Designing a minibinder against a bacterial RNA-binding protein

A glutamine stood out at this site, a polar side chain set among leucines and a valine on a helical face. It belonged to the target, an RNA-binding protein from the Terrabacteria group, of which the sequence here may be a single domain.

Target sequence: MDKLGKILPQVLRRQPGGGRLLGTQVAVAFRSIIGAEPARLCDEVELRSGTLLVTTSSPALAHQLRLDAETIVERLNGLDLGRRVRALRVRIGRSTVVD

Starting minibinder, 78 residues: SPAERERRTFKGLLNFVPVFFFRAGAIVANGGSKDEVRALYEEFLAKLKELFGKVTLSDEKMNILLTILEEYAKIFTQ

Folding the sequences together gives this model.
Amino acid sequence: MDKLGKILPQVLRRQPGGGRLLGTQVAVAFRSIIGAEPARLCDEVELRSGTLLVTTSSPALAHQLRLDAETIVERLNGLDLGRRVRALRVRIGRSTVVD
Amino acid sequence: SPAERERRTFKGLLNFVPVFFFRAGAIVANGGSKDEVRALYEEFLAKLKELFGKVTLSDEKMNILLTILEEYAKIFTQ
């Protein structure tokens, strides 16, 4: 049974946490840009309303990402992924915040 | 120009990779096994690598495409 055109896009667009499919390409490109080892420390990477939100439990990585934020955003937008990134914000690892 | 051709090539391949994601999601939604998703991943991986041999694309962009495909596969096979 192949209902891909009818069912899957609607289900995926409705994923909690800011559109898993819609932001997945940007999130993956972000992980590729920063490298495998830093990417492993990023517990969550989501694109929300033009802001790429990165959650890590590593204060050292959070500091580095904040320093590199402008360059990372420029590289992401230079790839022309169909979604524009306006900002990178980094949270230090906490459970999911309400709201 | 060669740079513009590369950009169009990357964009075309970038649009191809989400097709895997939708098809893999359909397999799971219909009760398919993780092995079916892995087989689909291998099929798409092989197609990408074949296309890489036929186009001009930087190593960075090739790696991004391969990584996106792998991460999509992980969503359904982890």

Every structure and binding outcome here was predicted, and nothing was measured. Each trial altered the best design so far, the incumbent.

The starting binder touched the target with two helices. On helix 1, its Phe10 lay against target Leu79 and Leu81, its Lys11 paired with target Asp80, its Leu14 met target Leu81, and its Phe21 and Phe22 reached target Leu12. On helix 3, its Glu60 paired with target Arg75, its Lys61 leaned on target Leu79, and its Ile64, Thr67, Ile68 and Tyr72 covered the target's helix from Ser32 back to that glutamine, Gln25.

The first trial was R23Q, which, from what the model said, likely had no effect on binding. Neither arginine nor glutamine at this helix 1 position held a lasting contact with the target, so the charge seemed dispensable. The starting design remained the incumbent.

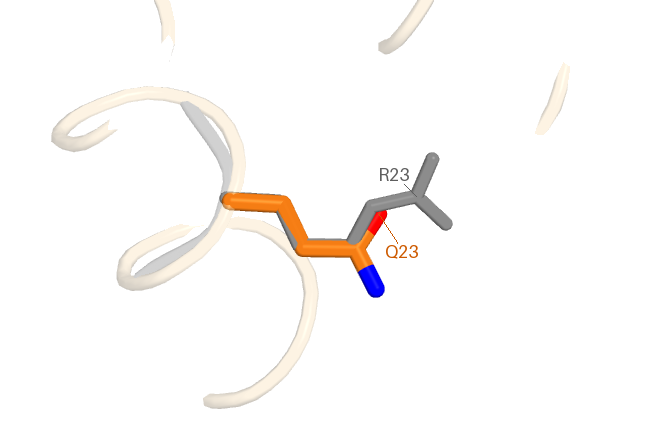
R23Q, with the old side chain gray and the new one orange; target residues, blue in these close-ups, were too distant to draw here. These views use one predicted model apiece and draw its polar contacts as dashes; the discussion ignores those that don't recur across predictions.

Put simply, E71N was predicted to make the binder stick less tightly. Its Glu71, on helix 3, had only grazed target Val28, yet with the shorter, neutral asparagine the binder could not be placed reliably. So faint a contact did not explain the loss.

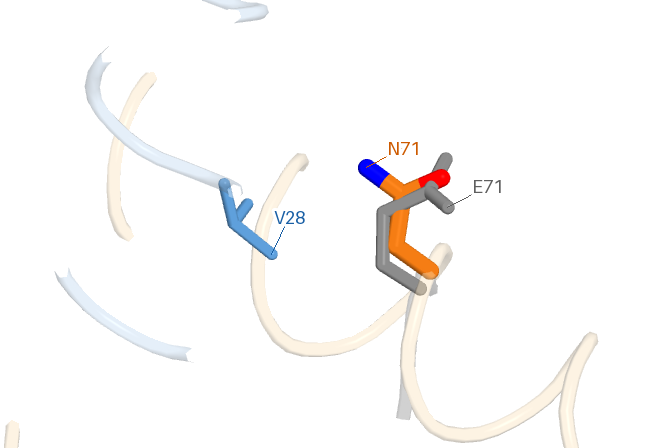
E71N laid onto the earlier pose, beside target Val28.

As for I64M with E71H, the variant was expected to bind more loosely. Binder Ile64 had rested on target Ala29 and Ser32, and no dependable arrangement emerged after the change. Flexible methionine may have suited that surface less well, but the blame could equally have lain with histidine at binder position 71.

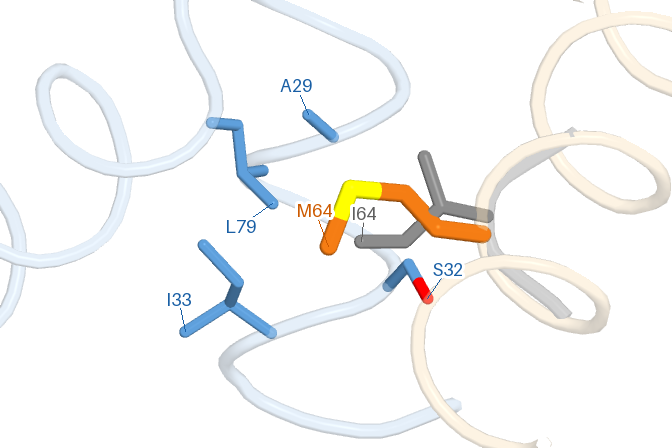
I64M laid onto the earlier pose, with target Ala29, Ser32, Ile33 and Leu79.

Versus the incumbent, F21V was modelled as an equally good binder. On helix 1, the binder's Phe21 had spanned target Leu12 and Leu21, whereas valine reached only Leu12. A smaller hydrophobic group apparently sufficed, but it brought no advantage and was not kept.

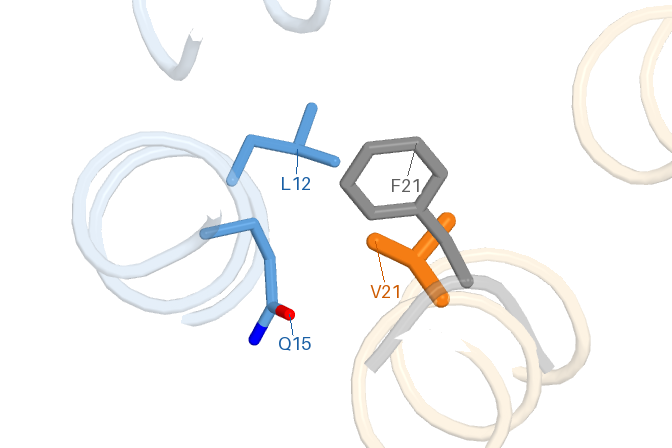
F21V near target Leu12 and Gln15, with the old binder laid onto the new pose.

Next to the incumbent, L14W was computed to bind worse. Binder Leu14 had sat against Leu81 in the target's loop, and the tryptophan variant found no convincing placement. The double ring may have been too bulky for a space that suited leucine.

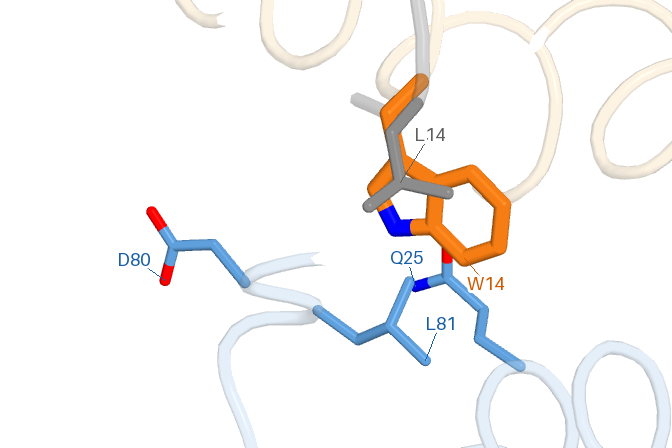
L14W laid onto the earlier pose, with target Gln25, Asp80 and Leu81.

For K61T, the predicted verdict was a loss. Binder Lys61 had leaned on target Leu79, and with threonine the complex became uncertain. Lysine carries a long hydrocarbon stem beneath its charge, and a short, branched threonine plausibly could not offer the leucine the same surface.

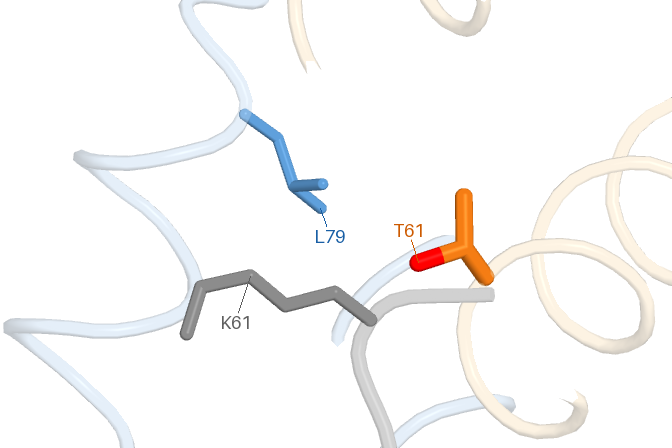
K61T beside target Leu79.

With P18Q, the model pointed to greatly enhanced binding. The binder's Pro18, in helix 1, had just brushed target Gln25. Glutamine hydrogen-bonded to that residue and lay against target Leu21, and the binder shifted on the target. An amide on a short carbon stem suits such a mixed patch, and removing a proline may also have steadied the helix. This variant became the incumbent.

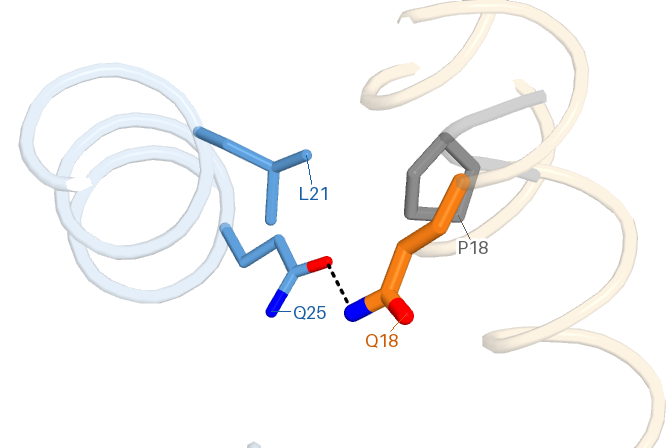
P18Q with target Leu21 and Gln25.

In plain terms, L14F was expected to make the binder stick far less tightly. Phenylalanine kept the leucine's contact with target Leu81 and also met target Gln25, but the binder moved. Its Phe21 gained target Leu12, its Phe22 traded target Leu12 and Leu21 for Val11, and its Tyr72 lost a hydrogen bond to the backbone of target Leu21. As with tryptophan, a large ring here seemed to upset the wider fit.

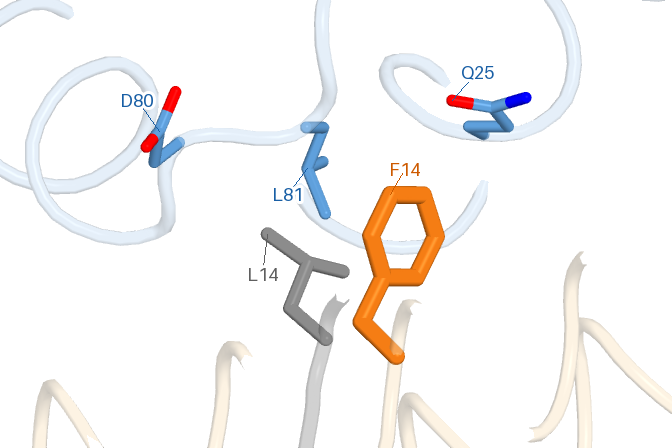
L14F with target Gln25, Asp80 and Leu81.

In the case of N30I with E60H, predicted binding was much like the incumbent's. Binder position 30 made no lasting contact either way. At position 60, histidine exchanged the salt bridge to target Arg75 for a hydrogen bond and packing with target Ser32. The pose shifted, bringing binder Gln18 onto target Leu12 and binder Phe22 onto target Gln15. Gains and losses may have cancelled, and neither replacement was kept.

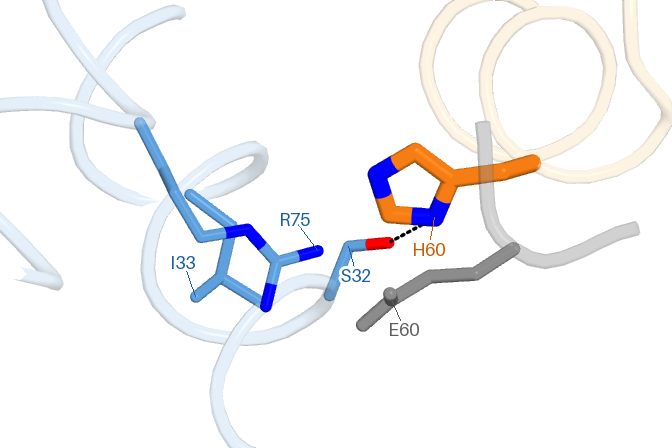
E60H with target Ser32, Ile33 and Arg75.

Against the incumbent, the variant carrying F21Y and E60D was predicted to be the stronger binder. Binder Phe21 had by now been lying on target Gly17 and Leu21. Tyrosine kept the leucine contact and hydrogen-bonded to the glycine's backbone, while the shorter binder Asp60 gave up target Arg75 and only skimmed target Ser32. In the adjusted pose, binder Gln18 settled against target Gln25 and binder Ile64 left target Ala29. The new hydroxyl offered an attractive explanation, but neither replacement was tested alone. Both were carried forward.

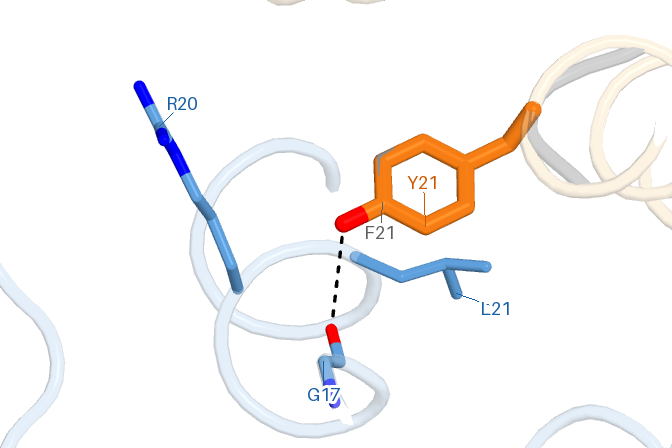
F21Y with target Gly17, Arg20 and Leu21, the old binder laid onto the new pose.

Beside this new incumbent, I64V was computed to bind far worse. Binder Ile64 had still been pressed against target Ser32, and the valine variant had no trustworthy pose. Valine is just one carbon smaller, which suggested that isoleucine's extra reach mattered at this point on helix 3.

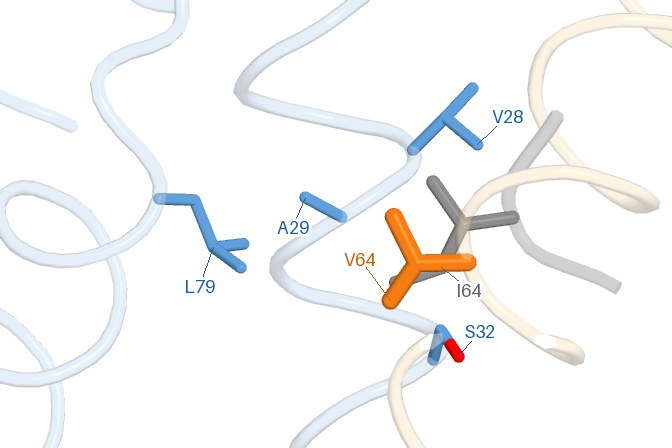
I64V with target Val28, Ala29, Ser32 and Leu79.

On K11R with V19G, the computed verdict was neutral. Arginine preserved binder Lys11's hydrogen bond to the backbone of target Asp80, while glycine gave up binder Val19's slight touch on target Leu8. The pose moved, and binder Gln18 lost both its hydrogen bond and its packing with target Gln25. The contacts did not show why that cost so little. The incumbent stayed.

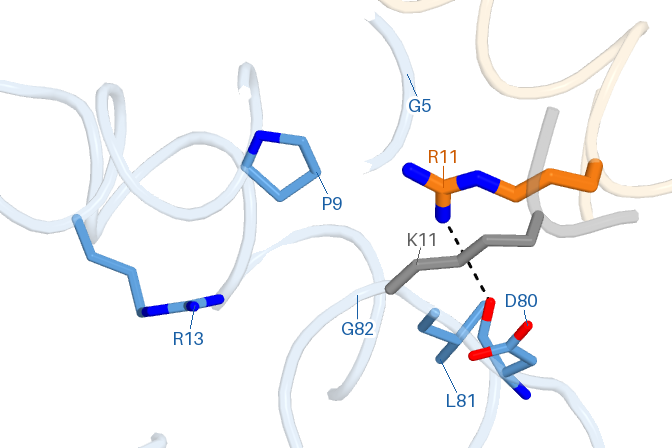
K11R with target Gly5, Pro9, Arg13, Asp80, Leu81 and Gly82.

According to the model, N15D with K61H likely diminished binding sharply. Binder Asn15 had scarcely reached target Gly5, and aspartate held no steady contact. Histidine, like binder Lys61 in the incumbent, only grazed target Leu79, and binder Gln18 stopped packing against target Gln25. These small changes hardly accounted for the result. Both replacements made the binder more negative, but neither could be singled out.

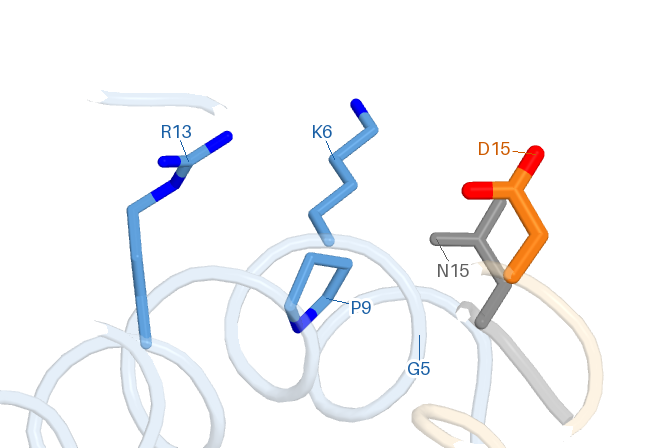
N15D with target Gly5, Lys6, Pro9 and Arg13.

Simply put, D59P with T67G was predicted to loosen the binder's hold. Binder position 59 had no stable contact before or after. Binder Thr67 had rested on target Val28, which glycine hardly reached, although binder Ile64 regained target Ala29. The lost packing may have mattered, and either proline or glycine could have disturbed helix 3.

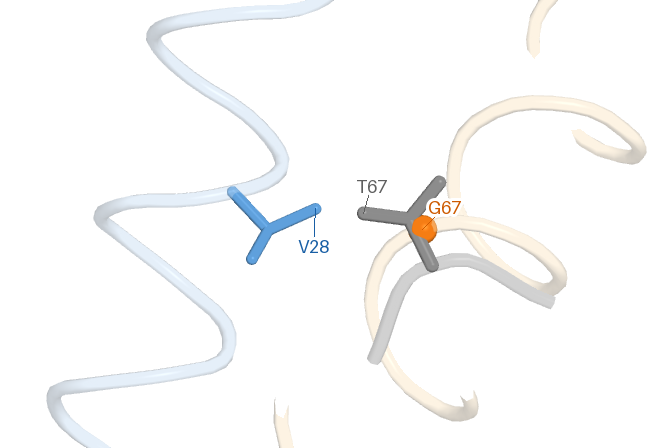
T67G beside target Val28.

Turning to V19L, the variant was expected to bind just like the incumbent. Binder Val19 had made a glancing contact with target Leu8, and leucine made no persistent one. The position appeared peripheral, and valine stayed.

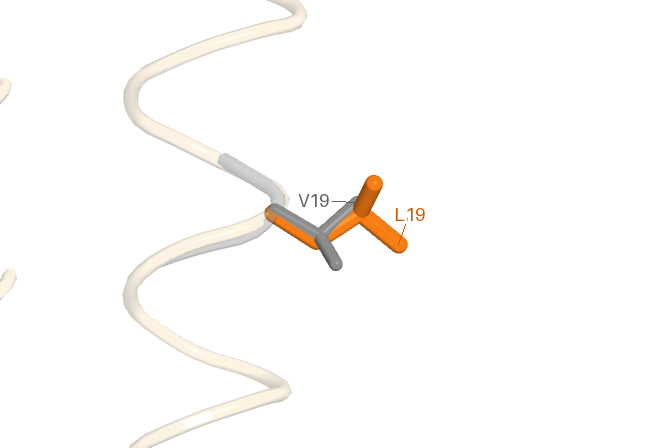
V19L, with the old binder laid onto the new pose and no target residue near enough to draw.

Compared with the incumbent, Y72K was modelled as a much weaker binder. On helix 3, binder Tyr72 had covered target Leu21 and Thr24 while hydrogen-bonding to target Gln25 and the Leu21 backbone. With lysine, no reliable complex emerged. A flexible, charged chain was presumably a poor substitute for a flat ring on this patch.

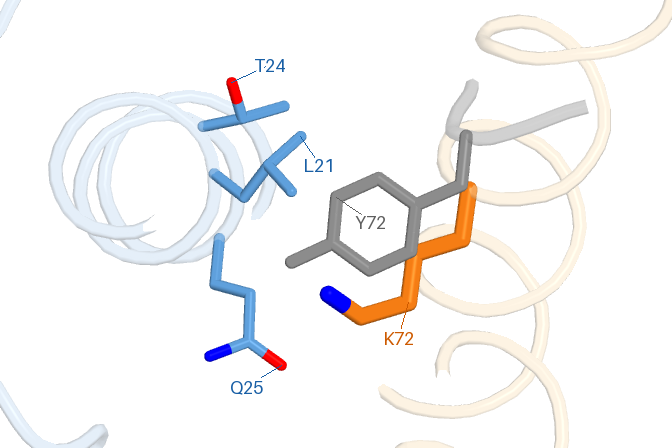
Y72K with target Leu21, Thr24 and Gln25.

Set beside the incumbent, Y72H was predicted to bind far worse. Histidine lay against target Leu21, Thr24 and Gln25 and kept the hydrogen bond to Gln25, but the backbone bond disappeared, as did binder Leu14's contact with target Gln25. The smaller, more polar ring may have covered the leucine poorly.

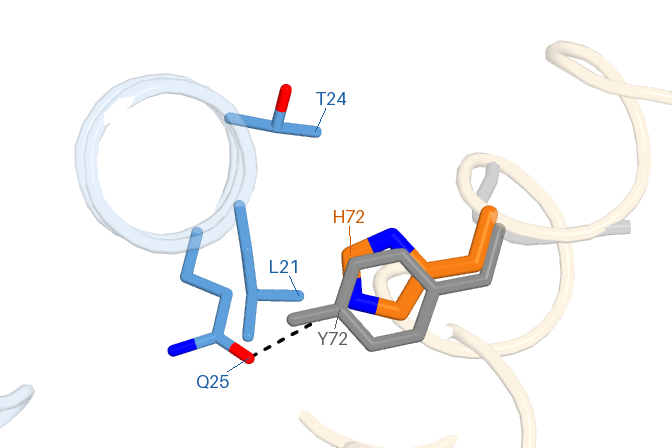
Y72H with target Leu21, Thr24 and Gln25.

For Y72F, the predicted verdict was a gain. Phenylalanine rested on target Leu21, Thr24 and Gln25 with neither of tyrosine's hydrogen bonds, and binder Leu14 and Gln18 both stopped packing against target Gln25. Read together with lysine and histidine, this suggested that the position needed a hydrophobic ring more than a polar partner, perhaps because burying a hydroxyl costs its bonds to water. Y72F joined the incumbent.

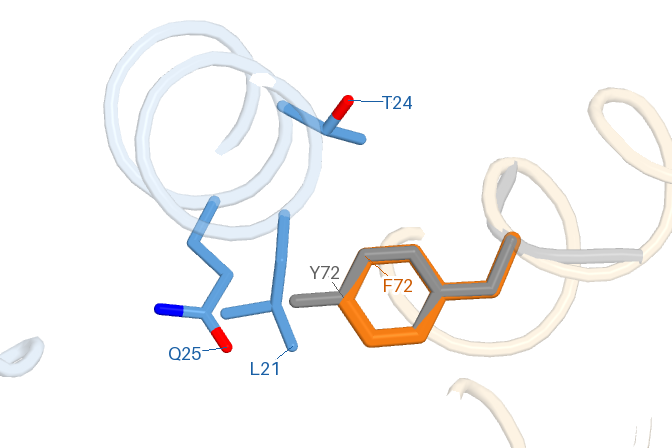
Y72F with target Leu21, Thr24 and Gln25, the old binder laid onto the new pose.

By the model's account, F22K likely left binding unchanged. Binder Phe22, on helix 1, had lain across target Leu12 and Leu21, whereas lysine made no lasting contact. The contacts did not explain this tolerance, and the replacement was not kept.

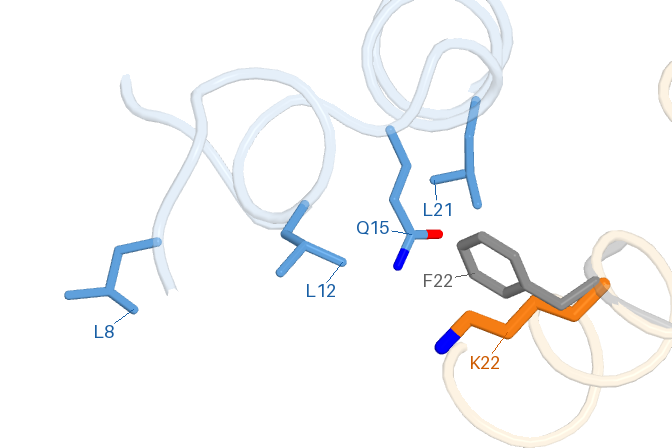
F22K with target Leu8, Leu12, Gln15 and Leu21.

The best design overall carried P18Q, F21Y, E60D and Y72F. It was predicted to bind far better than the start, with a confidently modelled interface.

Final sequence: SPAERERRTFKGLLNFVQVFYFRAGAIVANGGSKDEVRALYEEFLAKLKELFGKVTLSDDKMNILLTILEEFAKIFTQ

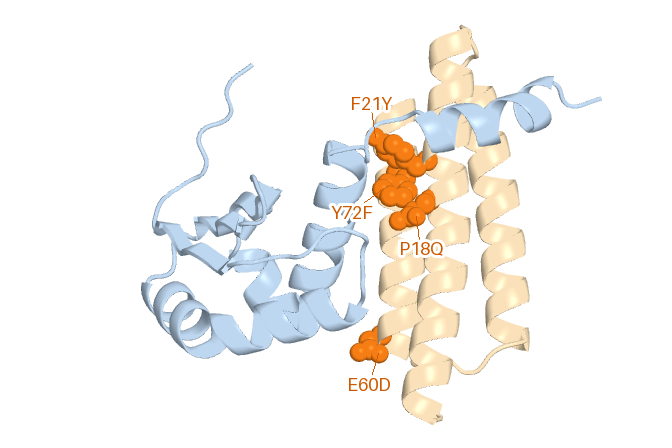
The final complex, target pale blue and binder pale orange, with side chains that differ from the start as orange spheres.

The predictions favored a binder that covered target Leu21, Thr24 and Gln25 with glutamine at its position 18 and a nonpolar ring at 72. Tyrosine at binder position 21 was favored together with aspartate at 60, though only its contact with target Leu21 was evident in the final interface. Along the target's helix, binder Ile64, Thr67 and Ile68 supplied branched side chains for the stretch from Gln25 to Ser32, while binder Glu71 and Ile75 met target Thr24 and Arg20. Around the target's loop, binder Phe10 and Leu14 gave hydrophobic cover to its leucines, and binder Lys11 paired with target Asp80.

Within the binder, the predictions argued against proline at 18, large rings at 14, a shorter side chain at 64, and lysine or histidine at 72. In the starting design they also disfavored threonine at 61 and asparagine at 71. Positions 19, 22 and 23 tolerated the replacements tried, even though Phe22 sat in the interface.